# Mutating a minibinder against tRNA dimethylallyltransferase

The target was tRNA dimethylallyltransferase from Chloroflexota.

Target sequence: MIPLIAIVGPTAVGKTALSIRLAQQFNGEIVSVDSRQVYRGMDIGTAKPTPAERAAVPHHLIDIVDPDEAFSLAVYQDLATAAIADIAARGRLPFLVGGTGQYLAAVLQGWQLPRVAPRPDIRAALERQAAELGAAALYARLAEIDPAAAASIPPNNIRRIIRALEVYEATGKPISEQRSVQPPPYHTVTIWLTLPTPALYARIDARVEAMIAAGLLDEVHRLLERGYHWDLPSMSGLGYREFRPYFEGRITLDEAIARLKYDTHAFARRQPAWFRRLPNVLTLPADASDLQQQAATIVRQWIDA

Starting binder sequence: MKIKIDSSDSSSSEELSDLLAMLLDFSDNGGSDDELEYFMEALAEIFGIAGKDAEEFRSAVDRLLR

Predicted starting complex, target first:
């Protein structure tokens, strides 16, 4: 079992600073868990660790793709799993640090995401067959090749029927033979940094103002100049999509800033659903005067256990 | 959304709220259609959703994400 320290929490709570201090103390390296920091050139709007912070300890999975490259939960899981194994194999302590709940869950709960790339050719053929023969015909075929999947899929749910048939045609194996979750090879403690909602929102709002002052609009402008259009998954993410109507002349800058604050609050409100289900969760107040000492005690006890 | 979750937890309304937040987060953060089925299967397994309840869960997800 690989010892693993997860540090999770909403933006502006101080995860980056704490994780760096702990990684320095415990000979660790940081694996970033942020679906937006993977993109090169999207620095201010994602609150990416600064060059000085990245120089302080090794950081993984930051700046690994361009904004127009495909990136998915399955790809993240493969890269993060490999990074954790590599850090551990070098005798260093892996730290998994971030706030992207579905990425955290997939890695720490051992989601068995499909390794089957989309096959648009197979899917298109199945969609044509569904249009020609009806859902019942495709369901009957599913019942022959994968009785367990057919038992759990409604006979009229064409989308699920087609996906199950696509997996079979692409791999030769029934989709029902894949487990959804398997225990990962980690001995994990999760440190969840918390603040009361009013204090958290105040920190978020101050972070948004600091992003504007640091040149977030110039960053967005440069991304657009390089040809990264608004419909890219990267550009339609939190921190960037809120500026589309501003750049298109439909709202004021103040309205875009207010929207970004609102959207960031909403994102922070959804994160606890993920975090409370992570392994061995311990909450720490982000404003504790002895936060680093408390976190270090947890890490010490965990690695000695 | 009307989903009953078979859990040892007595707080089924809190589990439903968590499930909705996770689904909205998946939708807002660019989860692919190809990953959606496995996402739903993983959530069903984690929340202990089985049988008829799993069918209702899937119908609710399909409505939410349309």
């Amino acid at each position: 079992m690989i010892p693993l320290i997860a540090i999770v929490g909403p933006t502006a709570v101080g995860k980056t600073a704490l994780s760096i201090r702990l990684a320095q103390q415990f000979n660790g390296e940081i694996v970033s868990v942020d679906s937006r920091q993977v993109y090169r050139g999207m620095d201010i709007g994602t609150a990416k660790p600064t060059p000085a912070e990245r120089a302080a300890v090794p950081h993984h999975l930051i700046d690994i793709v361009d904004p127009d490259e495909a990136f998915s939960l399955a790809v993240y899981q493969d890269l993060a799993t490999a990074a954790i194994a590599d850090i551990a194999a070098r005798g260093r302590l892996p730290f998994l640090v971030g706030g992207t709940g579905q990425y955290l869950a997939a890695v720490l709960q051992g989601w068995q995401l499909p390794r089957v790339a989309p096959r648009p050719d197979i899917r298109a053929a199945l969609e044509r067959q569904a249009a020609e023969l009806g859902a019942a015909a495709l369901y009957a075929r599913l019942a022959e090749i994968d009785p367990a999947a057919a038992a759990s899929i409604p006979p009229n749910n064409i989308r699920r029927i087609i996906r199950a048939l696509e997996v079979y045609e692409a791999t030769g194996k029934p989709i029902s033979e894949q487990r959804s979750v398997q225990p990962p090879p980690y001995h994990t403690v999760t440190i969840w940094l918390t603040l009361p909602t009013p204090a958290l929102y105040a920190r978020i709002d101050a972070r948004v103002e600091a992003m504007i002052a640091a040149g977030l609009l110039d960053e967005v402008h440069r991304l657009l100049e390089r040809g990264y259009h608004w419909d890219l998954p990267s550009m339609s993410g939190l921190g960037y999509r809120e500026f589309r109507p501003y750049f298109e002349g439909r709202i004021t800058l103040d309205e875009a800033i207010a929207r970004l604050k609102y959207d960031t609050h909403a994102f922070a409100r959804r994160q606890p659903a993920w975090f409370r289900r992570l392994p061995n969760v311990l909450t720490l107040p982000a404003d504790a005067s002895d936060l680093q000492q408390q976190a270090a005690t947890i890490v010490r006890q965990w690695i000695d256990a | 959304m009307k989903i009953k979750i078979d859990s040892s937890d007595s707080s089924s309304s809190e589990e439903l709220s968590d499930l909705l937040a996770m689904l909205l987060d998946f939708s807002d953060n660019g989860g692919s259609d190809d990953e959606l089925e496995y996402f739903m299967e993983a959530l069903a397994e984690i929340f202990g959703i089985a049988g008829k309840d799993a069918e209702e869960f899937r119908s609710a997800v399909d409505r939410l994400l349309r």

All structures and effects described here are predictions from a structural model, unverified by experiment.

## Glu37Asp

According to the prediction, the Glu37Asp mutant bound about as well as the starting design, which remained the template for further mutations. In the binder's third helix, Glu37 had formed a salt bridge with target Arg160. Aspartate, one methylene shorter, lost that bridge and only grazed target Arg163, suggesting that the pairing was dispensable.

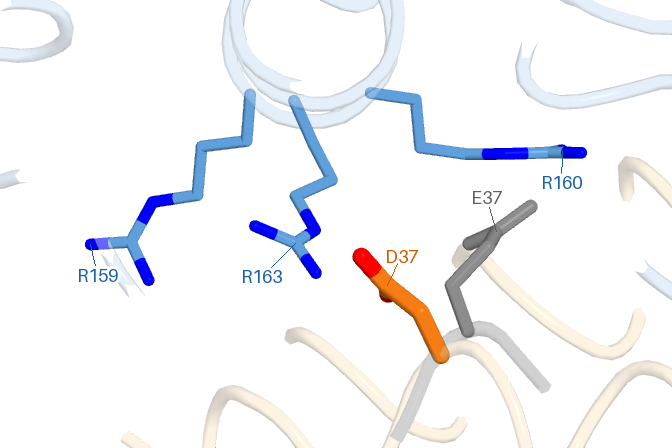
Glu37Asp near target Arg159, Arg160 and Arg163, with the old side chain in gray, the new one in orange and target residues in blue. The close-ups each come from a single predicted structure, whose polar contacts are dashed; the discussion ignores those that don't recur across predictions.

## Asp25Glu, Tyr38Lys and Glu45Met

Predicted binding after Asp25Glu, Tyr38Lys and Glu45Met was reduced, and the template was kept. Binder Asp25, in the second helix, had paired with target Arg270 and hydrogen-bonded to Trp274. In the third helix, Tyr38 had rested against target Pro114 and Ile175, while Glu45 paired with target Arg179. The mutant could not be placed reliably, so its contacts were unknown. Adding a lysine and removing an acid may have suited this arginine-rich surface poorly.

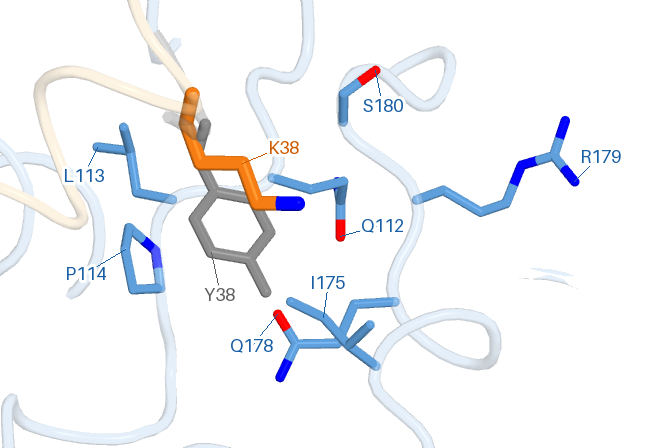
Tyr38Lys with target residues including Pro114, Ile175 and Arg179.

## Glu35Met, Glu41Ala, Ala42Ile and Glu45Arg

The computed outcome for Glu35Met, Glu41Ala, Ala42Ile and Glu45Arg was a wash, leaving the template unchanged. These third-helix mutations gave up hydrogen bonds to the backbone of target Leu73 and Ala74, along with salt bridges to target Arg160 and Arg179. In exchange, binder Met35 lay against target Leu113 and Pro114, and binder Asp33 paired with target Arg159. Ile42 touched target Trp111, as the alanine had. Gains and losses may have roughly canceled.

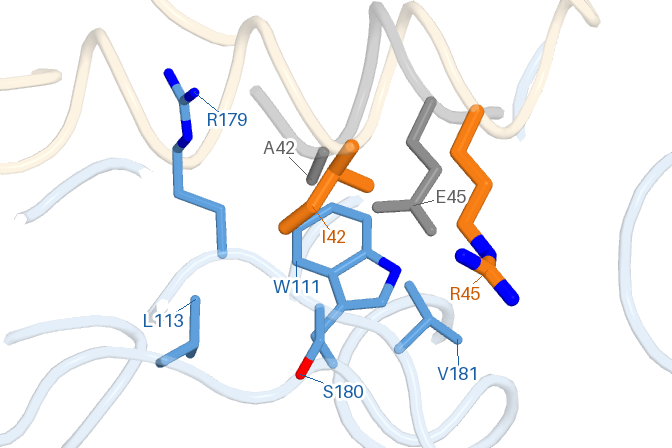
Glu45Arg and Ala42Ile with target residues including Trp111, Arg179 and Val181.

## Asn29Gln, Glu35Asp, Phe39Ile and Ala42Val

Introduced into the template, Asn29Gln, Glu35Asp, Phe39Ile and Ala42Val boosted predicted binding, and this mutant became the new template. Binder Asn29 had made little contact, whereas the longer glutamine reached target Ser35 with a hydrogen bond. Asp35 lost the glutamate's bonds to the target backbone. Ile39 traded target Trp274 for Leu73 while staying on Trp111, and Val42 touched both target Trp111 and Ser180. Binder Asp28 also gained a salt bridge to target Arg241. Branched aliphatic side chains plausibly fitted the hydrophobic patch around Trp111, although no single mutation could be credited.

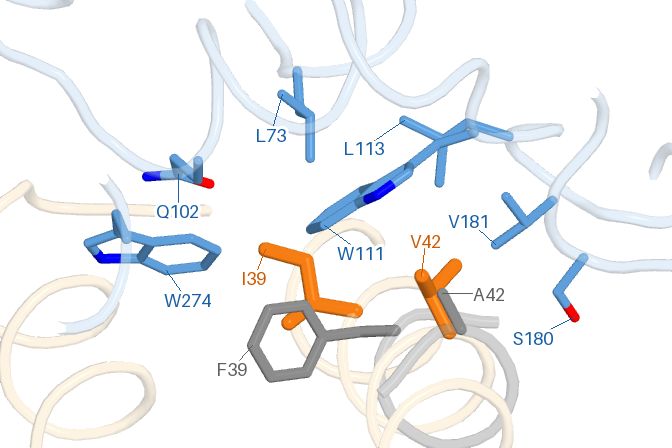
Phe39Ile and Ala42Val with target residues including Leu73, Trp111, Ser180 and Trp274.

## Phe47Gln

With Phe47Gln, binding would probably have been compromised, so the phenylalanine stayed. Its ring, in the binder's third helix, had lain against target Arg277. Glutamine kept that contact and added a hydrogen bond, but the binder shifted on the target. A flat aromatic face may have supported the arginine, or the binder's own fold, better than a flexible amide did.

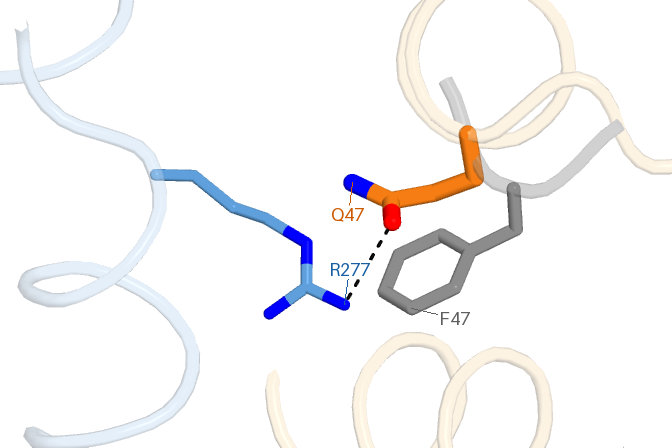
Phe47Gln beside target Arg277, with the old binder laid onto the new pose.

## Asp25Thr

Asp25Thr was predicted to be favorable for binding and was carried forward. In the template, binder Asp25 touched target Arg270 and hydrogen-bonded to Trp274, but no longer formed its original salt bridge. Threonine preserved both contacts and added packing against target Phe267. Nearby, binder Asp28 gained a backbone hydrogen bond with target Leu238, and binder Gln29 bonded to target Thr100. A compact side chain offering both a hydroxyl and a methyl group apparently suited this partly aromatic site and let the helix settle.

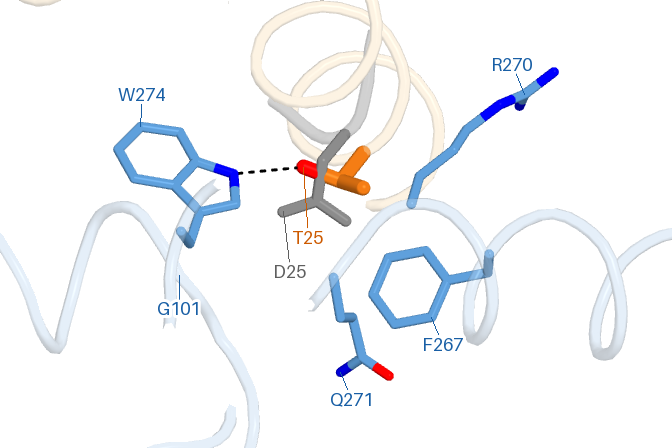
Asp25Thr with target residues including Phe267, Arg270 and Trp274.

## Thr25Leu, Asp28His and Glu37Gln

According to the prediction, the mutant carrying Thr25Leu, Asp28His and Glu37Gln bound worse than the template, and it was set aside. Leu25 reached target Gln271 but could not hydrogen-bond to Trp274. His28 lost the aspartate's salt bridges to target Arg241 and Arg270, and Gln37 lost the bridge that Glu37 had by then formed with target Arg159. Each mutation removed a polar interaction, so any could have contributed.

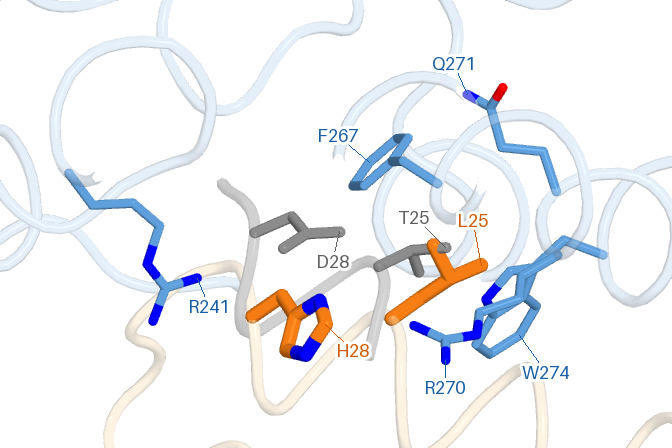
Asp28His and Thr25Leu with target residues including Arg241, Phe267, Arg270 and Trp274.

## Met22Glu, Asp35Leu and Tyr38Phe

Modeled binding after Met22Glu, Asp35Leu and Tyr38Phe was sharply reduced, and the template stood. Binder Met22 had covered target Ala273 and Trp274, Asp35 had hydrogen-bonded to the backbone of target Leu73, and Tyr38 had touched target Leu113 and Pro114. No dependable pose emerged for the mutant. Placing a charge on methionine's hydrophobic footing was one plausible cause, and losing the aspartate's bond was another.

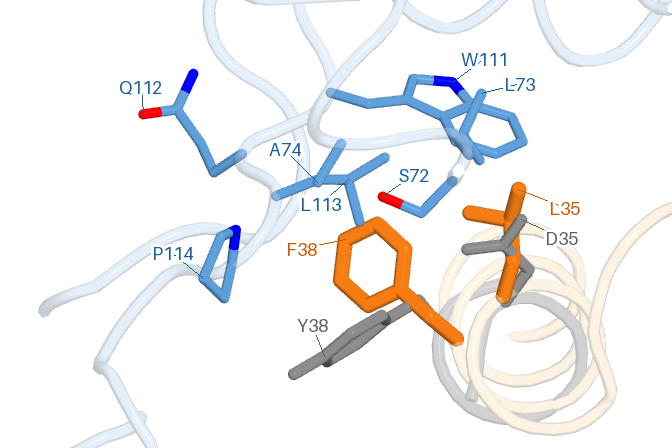
Tyr38Phe and Asp35Leu near target Ser72, Leu73, Leu113 and Pro114, with the mutant laid onto the template's pose.

## Glu15Ile, Ala21Thr, Asp28Phe and Glu37Ser

The predicted outcome for Glu15Ile, Ala21Thr, Asp28Phe and Glu37Ser was a large loss, and none was retained. Binder position 15 remained marginal, while Thr21 added contact with target Ala273. Phe28 packed against target Leu238, Arg241 and Phe267 but forfeited the aspartate's salt bridges and its backbone bond to Leu238. Ser37 could not pair with target Arg159. As in the previous mutant that removed the acids at both 28 and 37, new packing seemed a poor substitute for charge pairing.

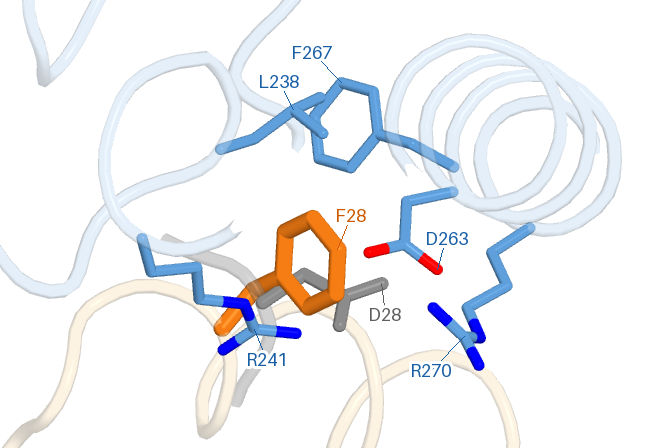
Asp28Phe with target residues including Leu238, Arg241, Phe267 and Arg270.

## Ala21Glu, Thr25Tyr, Glu37Gln and Glu45Asn

Swapped into the template, Ala21Glu, Thr25Tyr, Glu37Gln and Glu45Asn severely impaired predicted binding and were discarded. Glu21 gained a salt bridge to target Arg270, and Tyr25 reached the backbone of target Gly99 and Gly101. However, Gln37 no longer paired with target Arg159, and Asn45 lost the glutamate's bond to target Ser180. The binder also moved, and its Asp28 lost bonds to target Leu238 and Arg241. The bulky tyrosine may have displaced the helix.

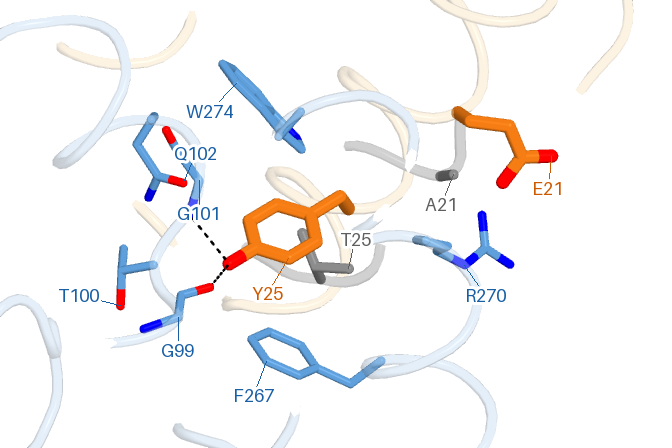
Thr25Tyr and Ala21Glu with target residues including Gly99, Gly101, Arg270 and Trp274.

## Thr25Phe

With Thr25Phe alone, binding would probably have been weakened, so threonine was kept. The ring extended the contacts to target Thr100, Gly101 and Gln271 but gave up the hydrogen bond to Trp274. Binder Asp28 and Gln29 also lost their bonds to target Leu238 and Thr100. This single mutation suggested that bulk at position 25 cost its neighbors more than it gained through packing.

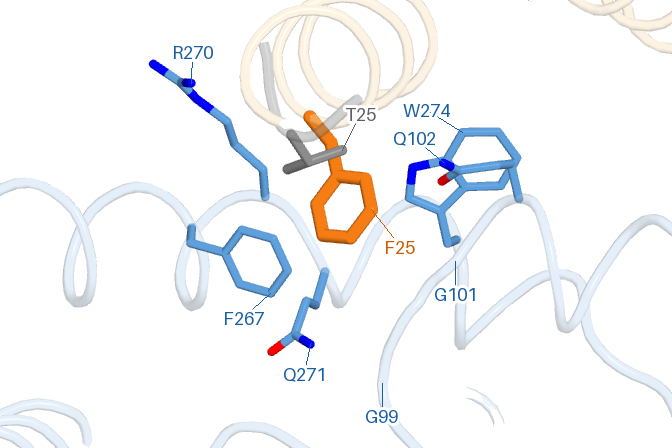
Thr25Phe with target residues including Gly101, Phe267, Gln271 and Trp274.

## Ala21Asp, Glu37Asp and Tyr38Glu

Together, Ala21Asp, Glu37Asp and Tyr38Glu were computed to be favorable for binding, and the mutant became the template. Asp21 touched target Arg270, as alanine had, and Asp37 maintained the bridge to target Arg159. Glu38 kept the tyrosine's contact with target Pro114 and added a salt bridge to Arg179, while binder Glu41 paired with target Arg160. The extra negative charge probably complemented these arginines, though the individual contributions were not separated.

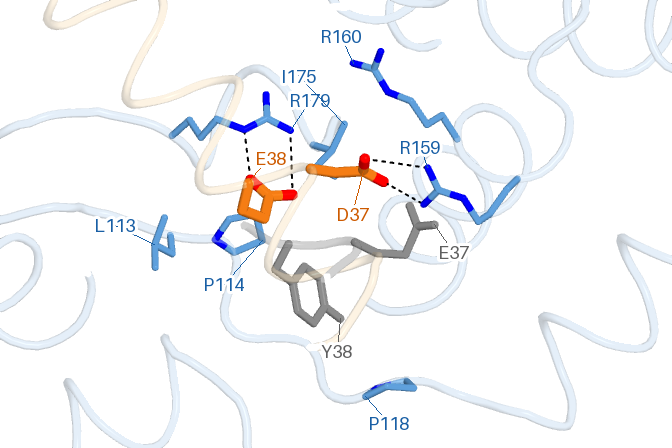
Tyr38Glu and Glu37Asp with target residues including Pro114, Arg159, Arg160 and Arg179.

## Leu24Ile, Ser27Lys, Gln29Asn and Asp37Glu

According to the prediction, the mutant with Leu24Ile, Ser27Lys, Gln29Asn and Asp37Glu bound less well, and the template was retained. Ile24 still touched target Arg270, and Glu37 still paired with target Arg159. The shorter Asn29 lost its hydrogen bond to target Thr100, while Lys27 brought positive charge to the fringe of target Arg241. Binder Asp21 replaced Asp28 as the salt-bridge partner of target Arg270. The lost reach or the added charge could have been responsible.

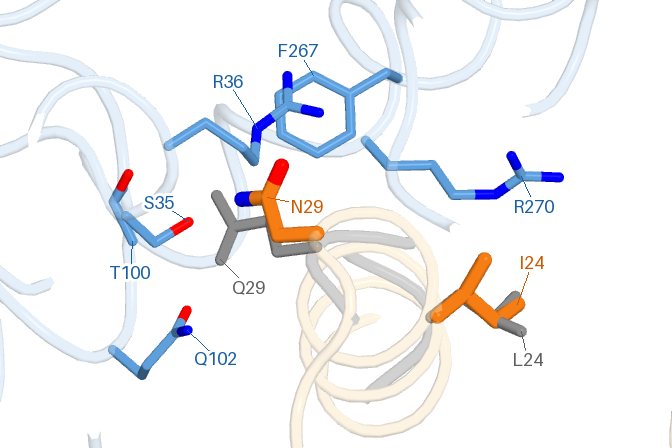
Gln29Asn and Leu24Ile with target residues including Ser35, Thr100, Phe267 and Arg270.

## Ala44Leu

Predicted binding after Ala44Leu was improved, and the mutation was adopted. Neither side chain at this third-helix position made lasting contact with the target, so direct contacts did not explain the result. Elsewhere, binder Asp21 gained a salt bridge to target Arg270, and binder Ile46 touched target Val181. Leucine may have acted indirectly, by steadying the binder's helices.

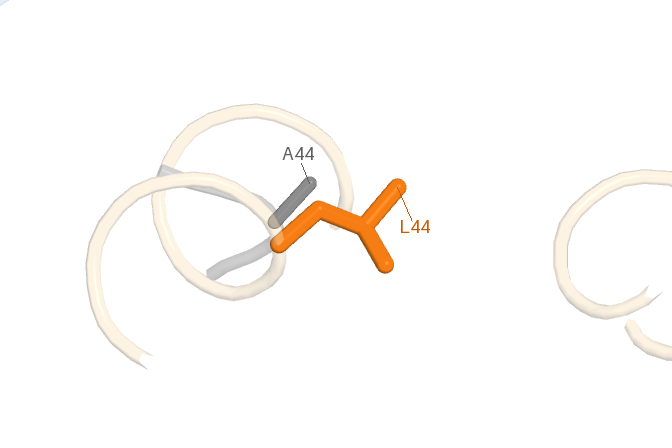
Ala44Leu, with no target residue close enough to be drawn.

## The final design and the target's preferences

The Ala44Leu mutant was the best design overall, with a confidently modeled interface and far better predicted binding than the start. It also carried Ala21Asp, Asp25Thr, Asn29Gln, Glu35Asp, Glu37Asp, Tyr38Glu, Phe39Ile and Ala42Val.

Final binder sequence: MKIKIDSSDSSSSEELSDLLDMLLTFSDQGGSDDDLDEIMEVLLEIFGIAGKDAEEFRSAVDRLLR

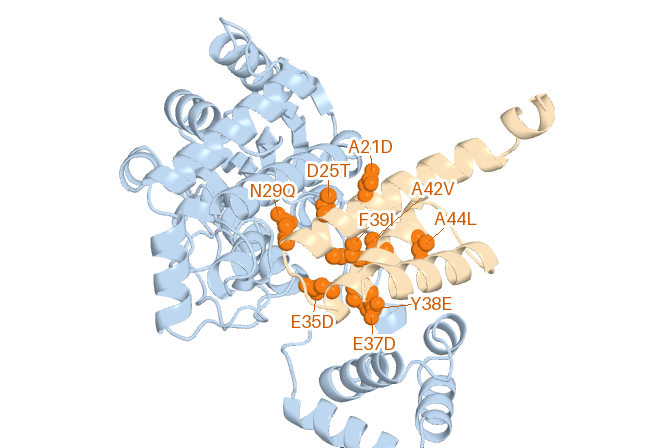
The final complex, with the target in pale blue, the binder in pale orange and side chains that differ from the start as orange spheres.

The predictions favored acidic side chains surrounding a hydrophobic center. On the binder's second helix, Asp18 paired with target Arg276 and Arg277, Asp21 with Arg270, and Asp28 with Arg241 and Arg270. On the third, acids at 34, 37, 38 and 41 met target Arg123, Arg159, Arg160, Arg163 and Arg179. In the center, binder Met22, Ile39, Val42, Leu43 and Ile46 covered target Trp111 and Trp274, while binder Phe47 lay against target Arg277.

Single mutations gave the clearest support, favoring a small hydrogen-bonding threonine at binder position 25, phenylalanine over glutamine at 47, and leucine over alanine at 44. Combined mutations pointed more tentatively to glutamine's reach at 29 and to keeping Asp28. The predictions argued against bulk at 25 and, less certainly, against a charge at 22, lysine near the target's arginines, or neutral residues at both 28 and 37, even where the replacements made additional contacts.